# Nanobody changes against a nuclear transport factor 2 family protein

The target is a nuclear transport factor 2 family protein from Thermoleophilia.

Target sequence: MAGKSDVLRERYQQFSQGDLEGALSNWSDDFTWEGGDSEDMPGGGTHEGKDKAVQVLQQAVGAWDEFKLFADEFFEDGDTVVVLGHTEVKKGDQTAKLPVVHVWRFRGDEEVCRLQILTDTLQGARILGRA

Starting nanobody, numbered sequentially along the chain: EVQLVESGGGLVQPGGSLRLSCTTSTSLFAFKIVGWYRQAPGKQRELVASIDSLGKTDYADSMKGRFTISRDNARNTVFLEMNNLTTEDTAVYYCNAIKVDYDDDDIDYWGQGTQVTVSS

Structure prediction before any mutation:
């Protein structure tokens, strides 16, 4: 049972409420974003630095008319927390529930320095007209 | 497509107040910055106030604490509260939003504008 998972639960709740400042408050300046999709796709590719990662997050959310993220299960080991969840997305008439895995790396008990994202890239690409 | 709809303009007496609203057709989360510009007849469009995705605000010097920009993410709306209005504030006020786009450079969106008229 873990304090790191509780930190992340609060950040996911802040994200769901639209509190971007709160949700990102514990990201390190050198934060690394590792998207699960190609760099041609919104949210894809590997990006270094908090400012760039925020832009990539905004691209990922902004690709959809509606975007909701659900963090369902948390698994913590050392400095790593793995989160199993899903997104509910909408673009025009189309909706989908996309599975997602977030792998967070902590620096100490509060700060996160890396997010790796694994998701169903084919469903998303088809809905966004890229596959 | 992204659309910005302004409302709240109108006729007001000097010293009065108005609140402008800009409602976006998509989540405010998608925009790196949303702001208000104004254009009086015969003048260039000028920045009034802006707010970024982390809540940092910026104001033109001439607004000197009379105007307040804020955002309501749940309603996809950015507000401009205008107090102690003078005839110099008469203008069409435009909402502007800058969307981060992966395929292209950042994209500017503009509303159609809402008229604010300050007269006795």

Every structure and every effect on binding described here is computed, not measured in an experiment.

## Step 1: F31Y

Phe31, in the binder's CDR1, hydrogen-bonds through its backbone to the target's Gln58. With tyrosine there, predicted binding is essentially unchanged, and the starting sequence remains the working design. Tyr31 only grazes Gln58, and binder Asp103 loses its salt bridge to target Arg130, with little apparent cost.

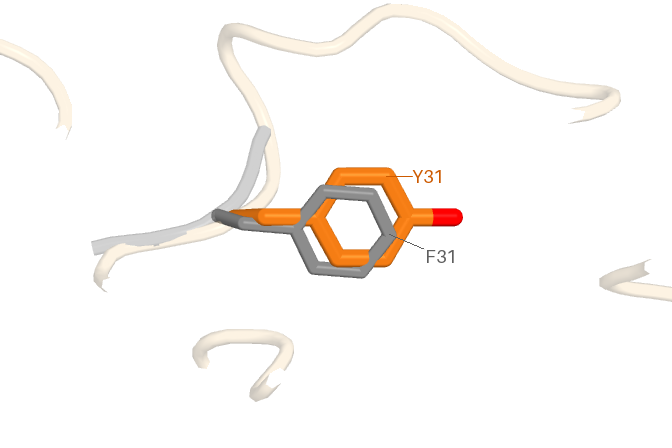
F31Y, with the old side chain gray and the new one orange; target residues, blue in these close-ups, are too distant to appear here. Each close-up shows one of several predicted models, with close polar atoms joined by dashes; the text follows the consensus of the predictions, so the two can differ.

## Step 2: S53D + L54F + Y102F

In CDR2, Ser53 hydrogen-bonds to target Gln58 and Leu54 rests against target Leu20. In CDR3, Tyr102 lies against the target's Asp40, Met41, Pro42 and Gln59. The three changes leave predicted binding about the same and are dropped.

Asp53 keeps the hydrogen bond and reaches Leu20, while Phe54 adds target Glu21 and Leu24, and Phe102 adds Arg130. Lost contacts at binder Phe31 and Val100 may offset these gains.

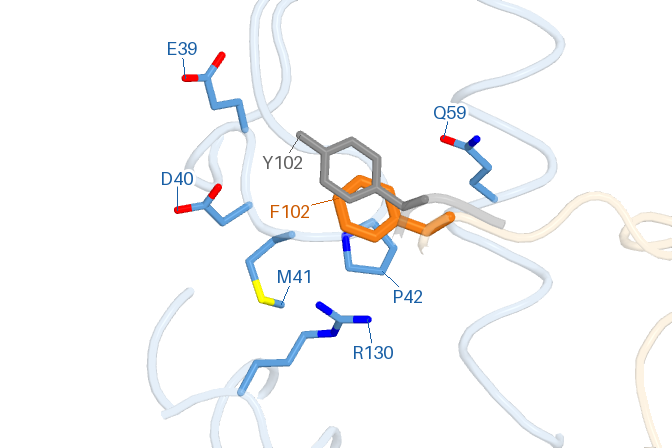
Y102F beside target Asp40, Met41, Pro42, Gln59 and Arg130.

## Step 3: F29Y

Phe29 of CDR1 sits on a hydrophobic patch formed by target Phe15, Leu20 and Val61. Tyrosine makes no real difference to predicted binding and is not kept. It stays on the patch and adds hydrogen bonds to the target backbone at Phe15, Gly18 and Asp19. These may only repay the cost of taking its hydroxyl out of water.

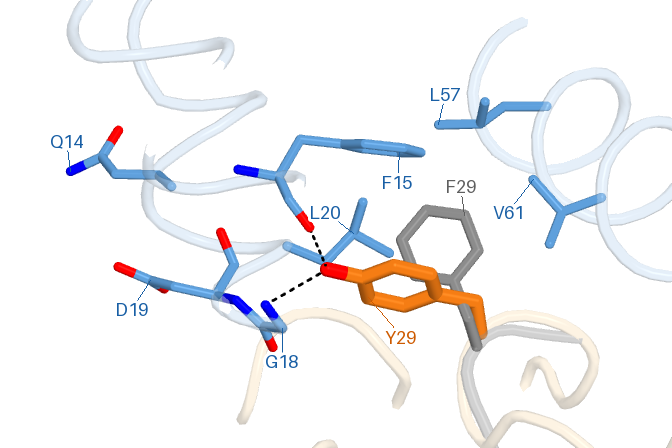
F29Y among target Phe15, Gly18, Asp19, Leu20 and Val61.

## Step 4: S53V + V100L + D105E

Binder Ser53 hydrogen-bonds to Gln58. In CDR3, Val100 touches target Gln55 and Gln59, while Asp105 has no lasting partner. Predicted binding is improved, and all three changes enter the working design.

Val53 trades the hydrogen bond for packing against Leu20 and Gln58, Leu100 touches the same glutamines, and Glu105 remains unengaged. More nonpolar cover over the target's helices is a plausible reason, though no single change can be credited.

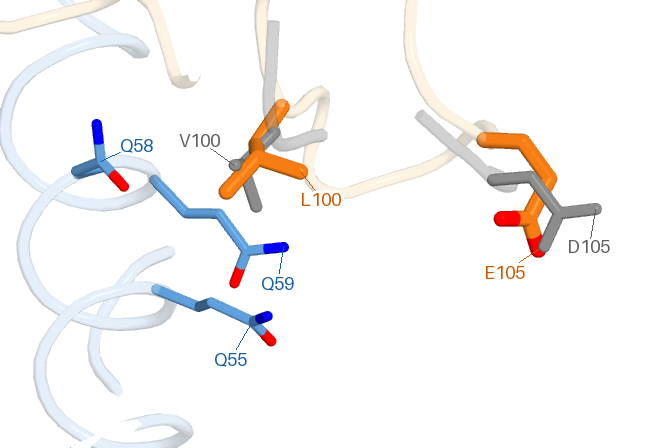
V100L and D105E, with target Gln55, Gln58 and Gln59.

## Step 5: T26W + A30V + F31R

In CDR1, Thr26 brushes target Trp64 and Asp65, Ala30 brushes Gly62, and Phe31 has its backbone bond to Gln58. This variant is less likely to bind, by the model, and is set aside.

Trp26 finds no stable partner, Val30 just reaches Gln58, and Arg31 keeps the backbone bond. Elsewhere, binder Phe29, Asn73 and Lys99 each lose a contact, suggesting that the substitutions disturb how the nanobody sits.

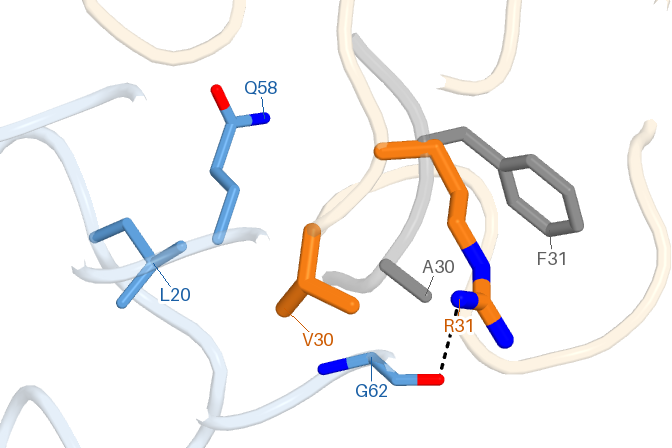
F31R and A30V near target Leu20, Gln58 and Gly62.

## Step 6: L54G + L100M + D101T

Binder Leu54 contacts Leu20, Leu100 contacts Gln55 and Gln59, and Asp101 lies at the edge of Gln59. Predicted binding is weaker, so the working design stands.

Met100 keeps both glutamines, and Thr101 gains a backbone hydrogen bond to Gln59. Gly54, with no side chain, leaves Leu20 and only skims Glu21. That lost hydrophobic contact is the likeliest cause.

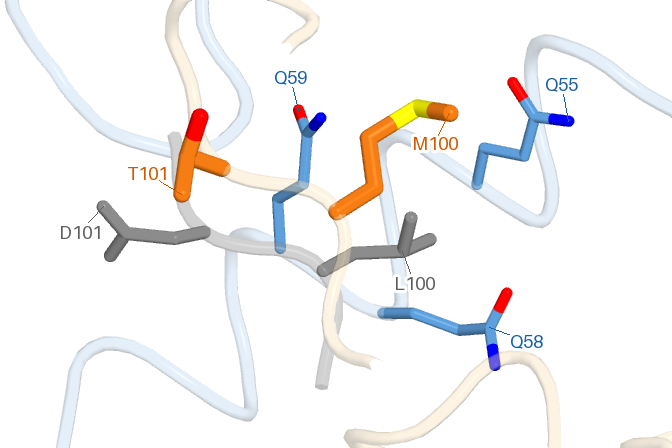
L100M and D101T beside target Gln55, Gln58 and Gln59.

## Step 7: I33P

Ile33 of CDR1 makes no consistent contact with the target. Predicted binding is about level with proline, and the change is not retained. Pro33 comes just within reach of Gln58, while binder Phe29 and Lys99 lose contacts with target Leu57 and Gly62, respectively. The loop seems to tolerate proline's restricted backbone.

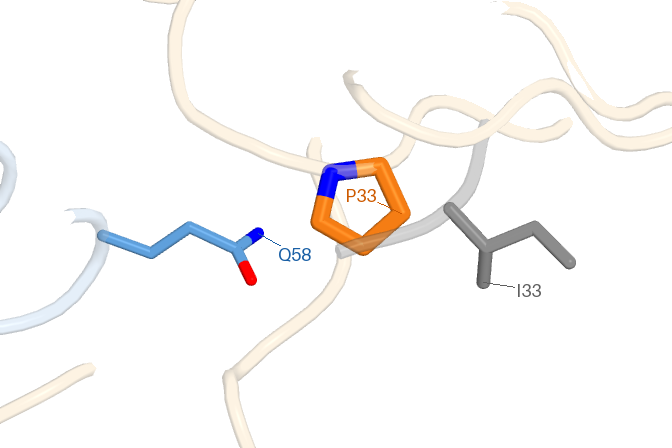
I33P near target Gln58.

## Step 8: T26W + A30N + F31H

Binder Thr26 and Ala30 again start with marginal contacts around target Gly62, Trp64 and Asp65, and Phe31 with its bond to Gln58. Predicted binding is reduced, and the changes are discarded.

Trp26 grazes Asp65, Asn30 settles against Gly62, and His31 keeps the backbone bond. These contacts do not explain the decline. As in step 5, the variant adds Trp26 and removes Phe31, so either could matter.

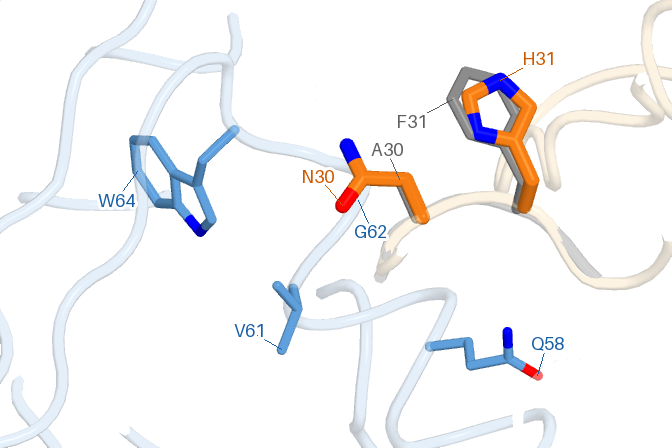
A30N and F31H near target Gln58, Val61, Gly62 and Trp64.

## Step 9: F29M

In the working design, Phe29 covers target Phe15, Leu20, Leu57 and Val61. Methionine makes predicted binding far stronger and is carried forward.

Met29 contacts Phe15, Gly18, Leu20 and Val61, and its backbone bonds to Gln58. Binder Tyr102 also regains Gln59, which it lost in step 4. A flexible side chain may fit this patch more easily than a rigid ring, although the similar contacts hardly account for so large a gain.

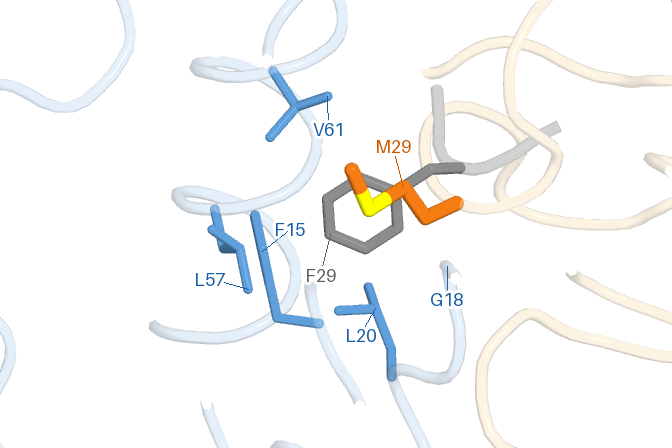
F29M against target Phe15, Gly18, Leu20, Leu57 and Val61.

## Step 10: K32M

Lys32 of CDR1 makes only glancing contact with target Gln58. With methionine, the nanobody is more likely to bind, by the model, and this becomes the working design.

Met32 has no regular contact of its own, but CDR1 sits differently. Phe31 takes over target Phe15 and Leu20 from Met29, which also loses its bond to Gln58, and Ala30 meets Gly18. The benefit therefore seems indirect, arising from which binder residue occupies the hydrophobic patch.

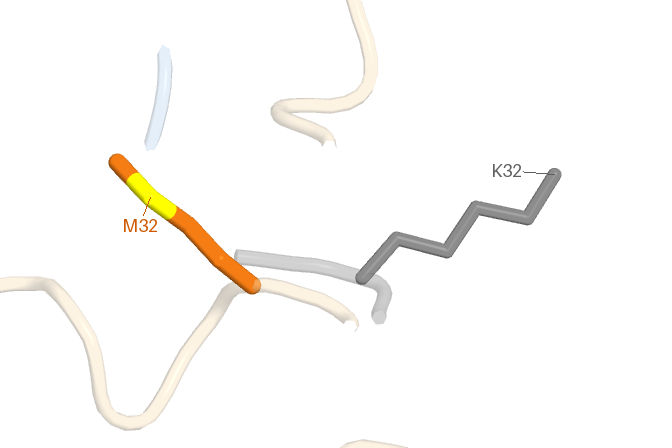
K32M, with the old binder laid onto the new pose and no target residue near enough to draw.

## Step 11: T26I + L54F + D101Y

Binder Thr26 brushes Asp65, Leu54 now leans on target Leu24, and Asp101 borders Gln59. Predicted binding is much weaker, and none of the three is kept.

Ile26 and Tyr101 make only faint contacts, and Phe54 shifts to target Glu21 and Val54. In CDR1, Met29 returns to Phe15 and Leu20 in place of Phe31. Undoing the arrangement from step 10 may explain part of the loss.

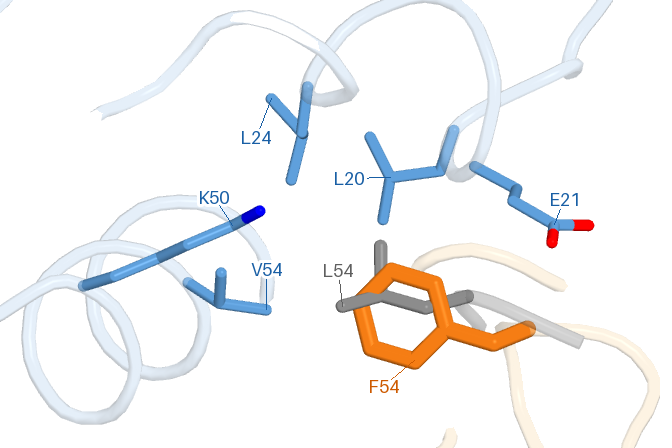
L54F among target Leu20, Glu21, Leu24, Lys50 and Val54.

## Step 12: A30V + V53P + Y102H

Binder Ala30 contacts Gly18, and Val53 contacts Leu20 and Gln58. Tyr102 spans target Asp40, Met41, Pro42 and Gln59 and hydrogen-bonds to the backbone of Glu39. The changes greatly reduce predicted binding and are dropped.

Val30 keeps Gly18, but Pro53 loses Leu20 and His102 loses Gln59. Thinner packing at both sites may be responsible, and proline could also strain CDR2.

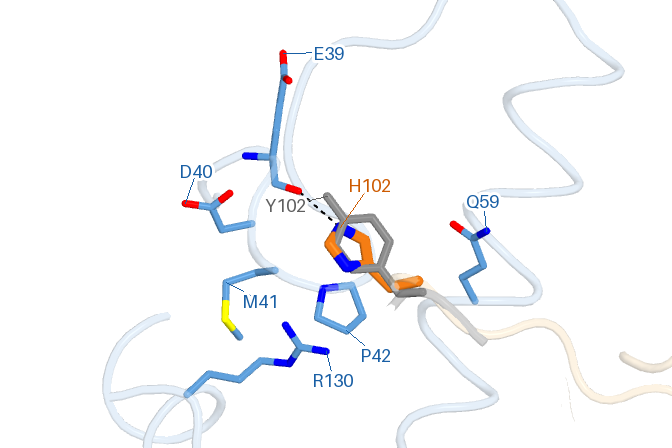
Y102H beside target Glu39, Asp40, Met41, Pro42 and Gln59.

## Step 13: F31Y + D101E + Y102R

Binder Phe31 now covers Phe15, Leu20 and Val61, Asp101 borders Gln59, and Tyr102 lies along the target loop from Glu39 to Pro42. Predicted binding is weaker, leaving the working design as it was.

Tyr31 preserves the ring's contacts, but CDR3 relocates. Glu101 pairs with target Lys91, and Asp103 exchanges Arg130 for target Lys52. Arg102 leaves the loop and sits close to the like-charged Arg130. The new salt bridges apparently do not compensate for this displacement.

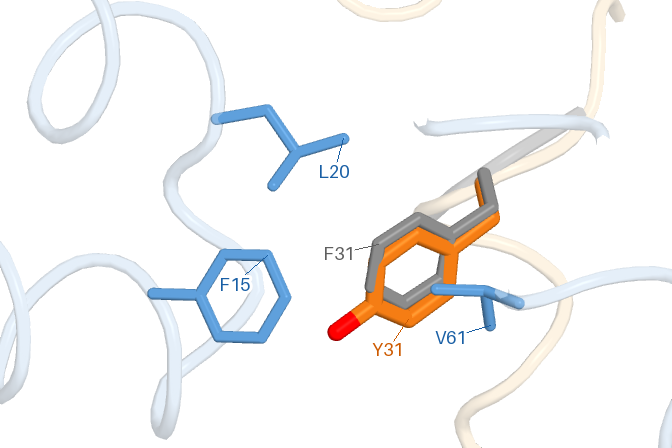
F31Y against target Phe15, Leu20 and Val61.

## Step 14: V53S + G55N + L100V

Binder Val53 contacts Leu20 and Gln58, Gly55 skims Glu21, and Leu100 contacts Gln55 and Gln58. The variant is far less likely to bind, by the model, and is not kept.

Ser53 and Asn55 hydrogen-bond to Gln58 and Glu21, respectively. However, Ser53 gives up Leu20, Val100 gives up Gln55, and Phe31 loses its backbone bond. Two of these changes reverse step 4, supporting the inference that nonpolar packing is worth more here than added polar contacts.

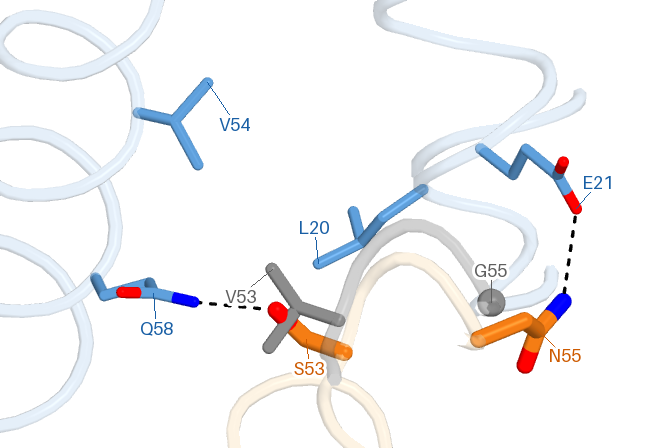
V53S and G55N near target Leu20, Glu21, Val54 and Gln58.

## Step 15: I33P + V34M + D101R

Binder Ile33 and Asp101 lightly touch Gln58 and Gln59, respectively, and Val34 has no persistent target contact. Predicted binding is stronger, and all three changes join the working design.

Pro33 and Met34 add no contacts. Arg101 bonds through its backbone to Gln59, but so did Thr101 in step 6, so the contacts leave the gain unexplained. Positive charge might suit this acidic target, or the other two changes might steady CDR1.

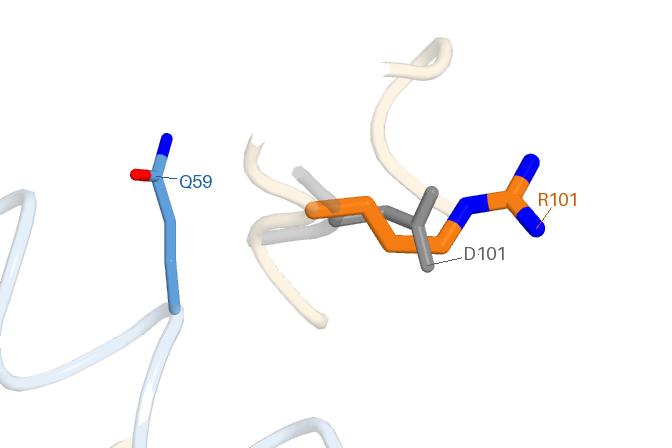
D101R beside target Gln59.

## Step 16: Y102R

Binder Tyr102 rests against target Met41, Pro42 and Arg130. With arginine, predicted binding is practically unchanged, and tyrosine stays.

Arg102 forms a salt bridge with Glu39, bonds to the backbones of Glu39 and Met41, and touches Pro42 and Gln59. These interactions seem a fair exchange for the ring's packing, so the decline in step 13 cannot simply be blamed on arginine.

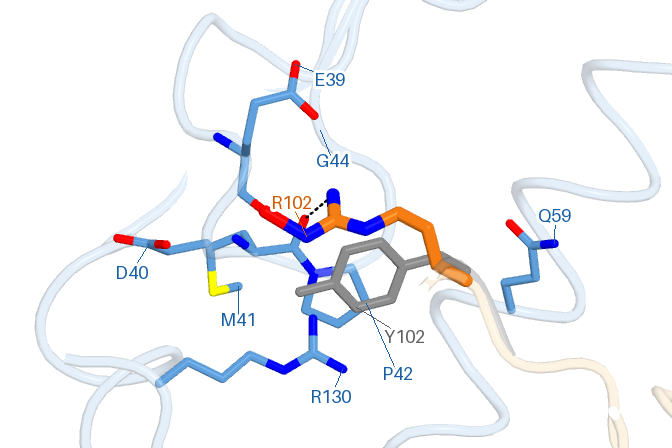
Y102R among target Glu39, Met41, Pro42, Gln59 and Arg130.

## Step 17: A30D + F31W + R101N

Binder Ala30 contacts Gly18, Phe31 occupies the hydrophobic patch, and Arg101 has its backbone bond to Gln59. Predicted binding is sharply reduced, and the changes are left behind.

Trp31 extends to Leu57 and Asn101 keeps the bond, but Asp30 only grazes Gly18 and Leu20. Binder Leu28 loses Val61, and Val53 loses Leu20. The larger ring may crowd its neighbours, although a carboxylate beside the patch or the loss of arginine could also contribute.

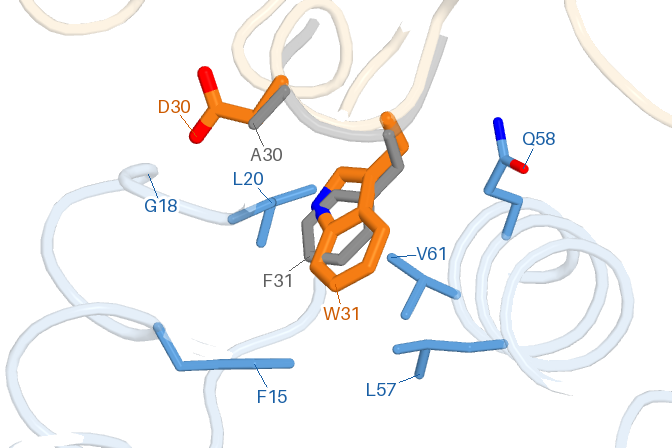
F31W and A30D beside target Phe15, Gly18, Leu20, Leu57, Gln58 and Val61.

## The final design

The best design is the one from step 15, carrying F29M + K32M + I33P + V34M + S53V + V100L + D101R + D105E. Its predicted binding is far stronger than the starting nanobody's, and its interface is modelled with confidence.

Final sequence: EVQLVESGGGLVQPGGSLRLSCTTSTSLMAFMPMGWYRQAPGKQRELVASIDVLGKTDYADSMKGRFTISRDNARNTVFLEMNNLTTEDTAVYYCNAIKLRYDDEDIDYWGQGTQVTVSS

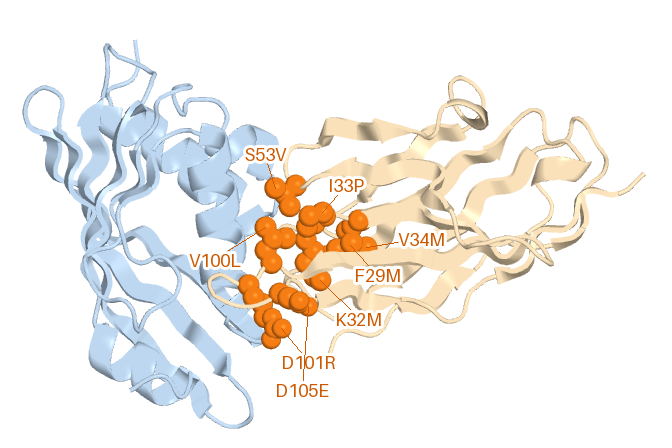
The final complex, with the target pale blue, the binder pale orange and side chains that differ from the start as orange spheres.

## What this target wants from a binder

The predictions favor nonpolar cover over the target's Phe15, Leu20, Leu24 and Val61. Binder Phe31 supplies the central ring, supported by Leu28, Val53 and Leu54, with a small Ala30 against Gly18. Methionines at binder positions 29 and 32 each improve predicted binding, the latter apparently by repositioning CDR1.

Along the target's Gln55, Gln58 and Gln59, the favored design places Leu100 and backbone hydrogen bonds from Phe31 and Arg101. Binder position 102 accepts an aromatic ring or arginine against the loop around Pro42. At the edges, Asp103 pairs with target Arg130, and framework Asn73 bonds to the backbone of Gly18.

The predictions argue against shrinking binder positions 53, 54 and 100, enlarging positions 26 and 30, or putting tryptophan at 31, though this evidence comes from combined changes. Extra hydrogen bonds and salt bridges bring no reliable predicted gain, especially when packing is lost to make them.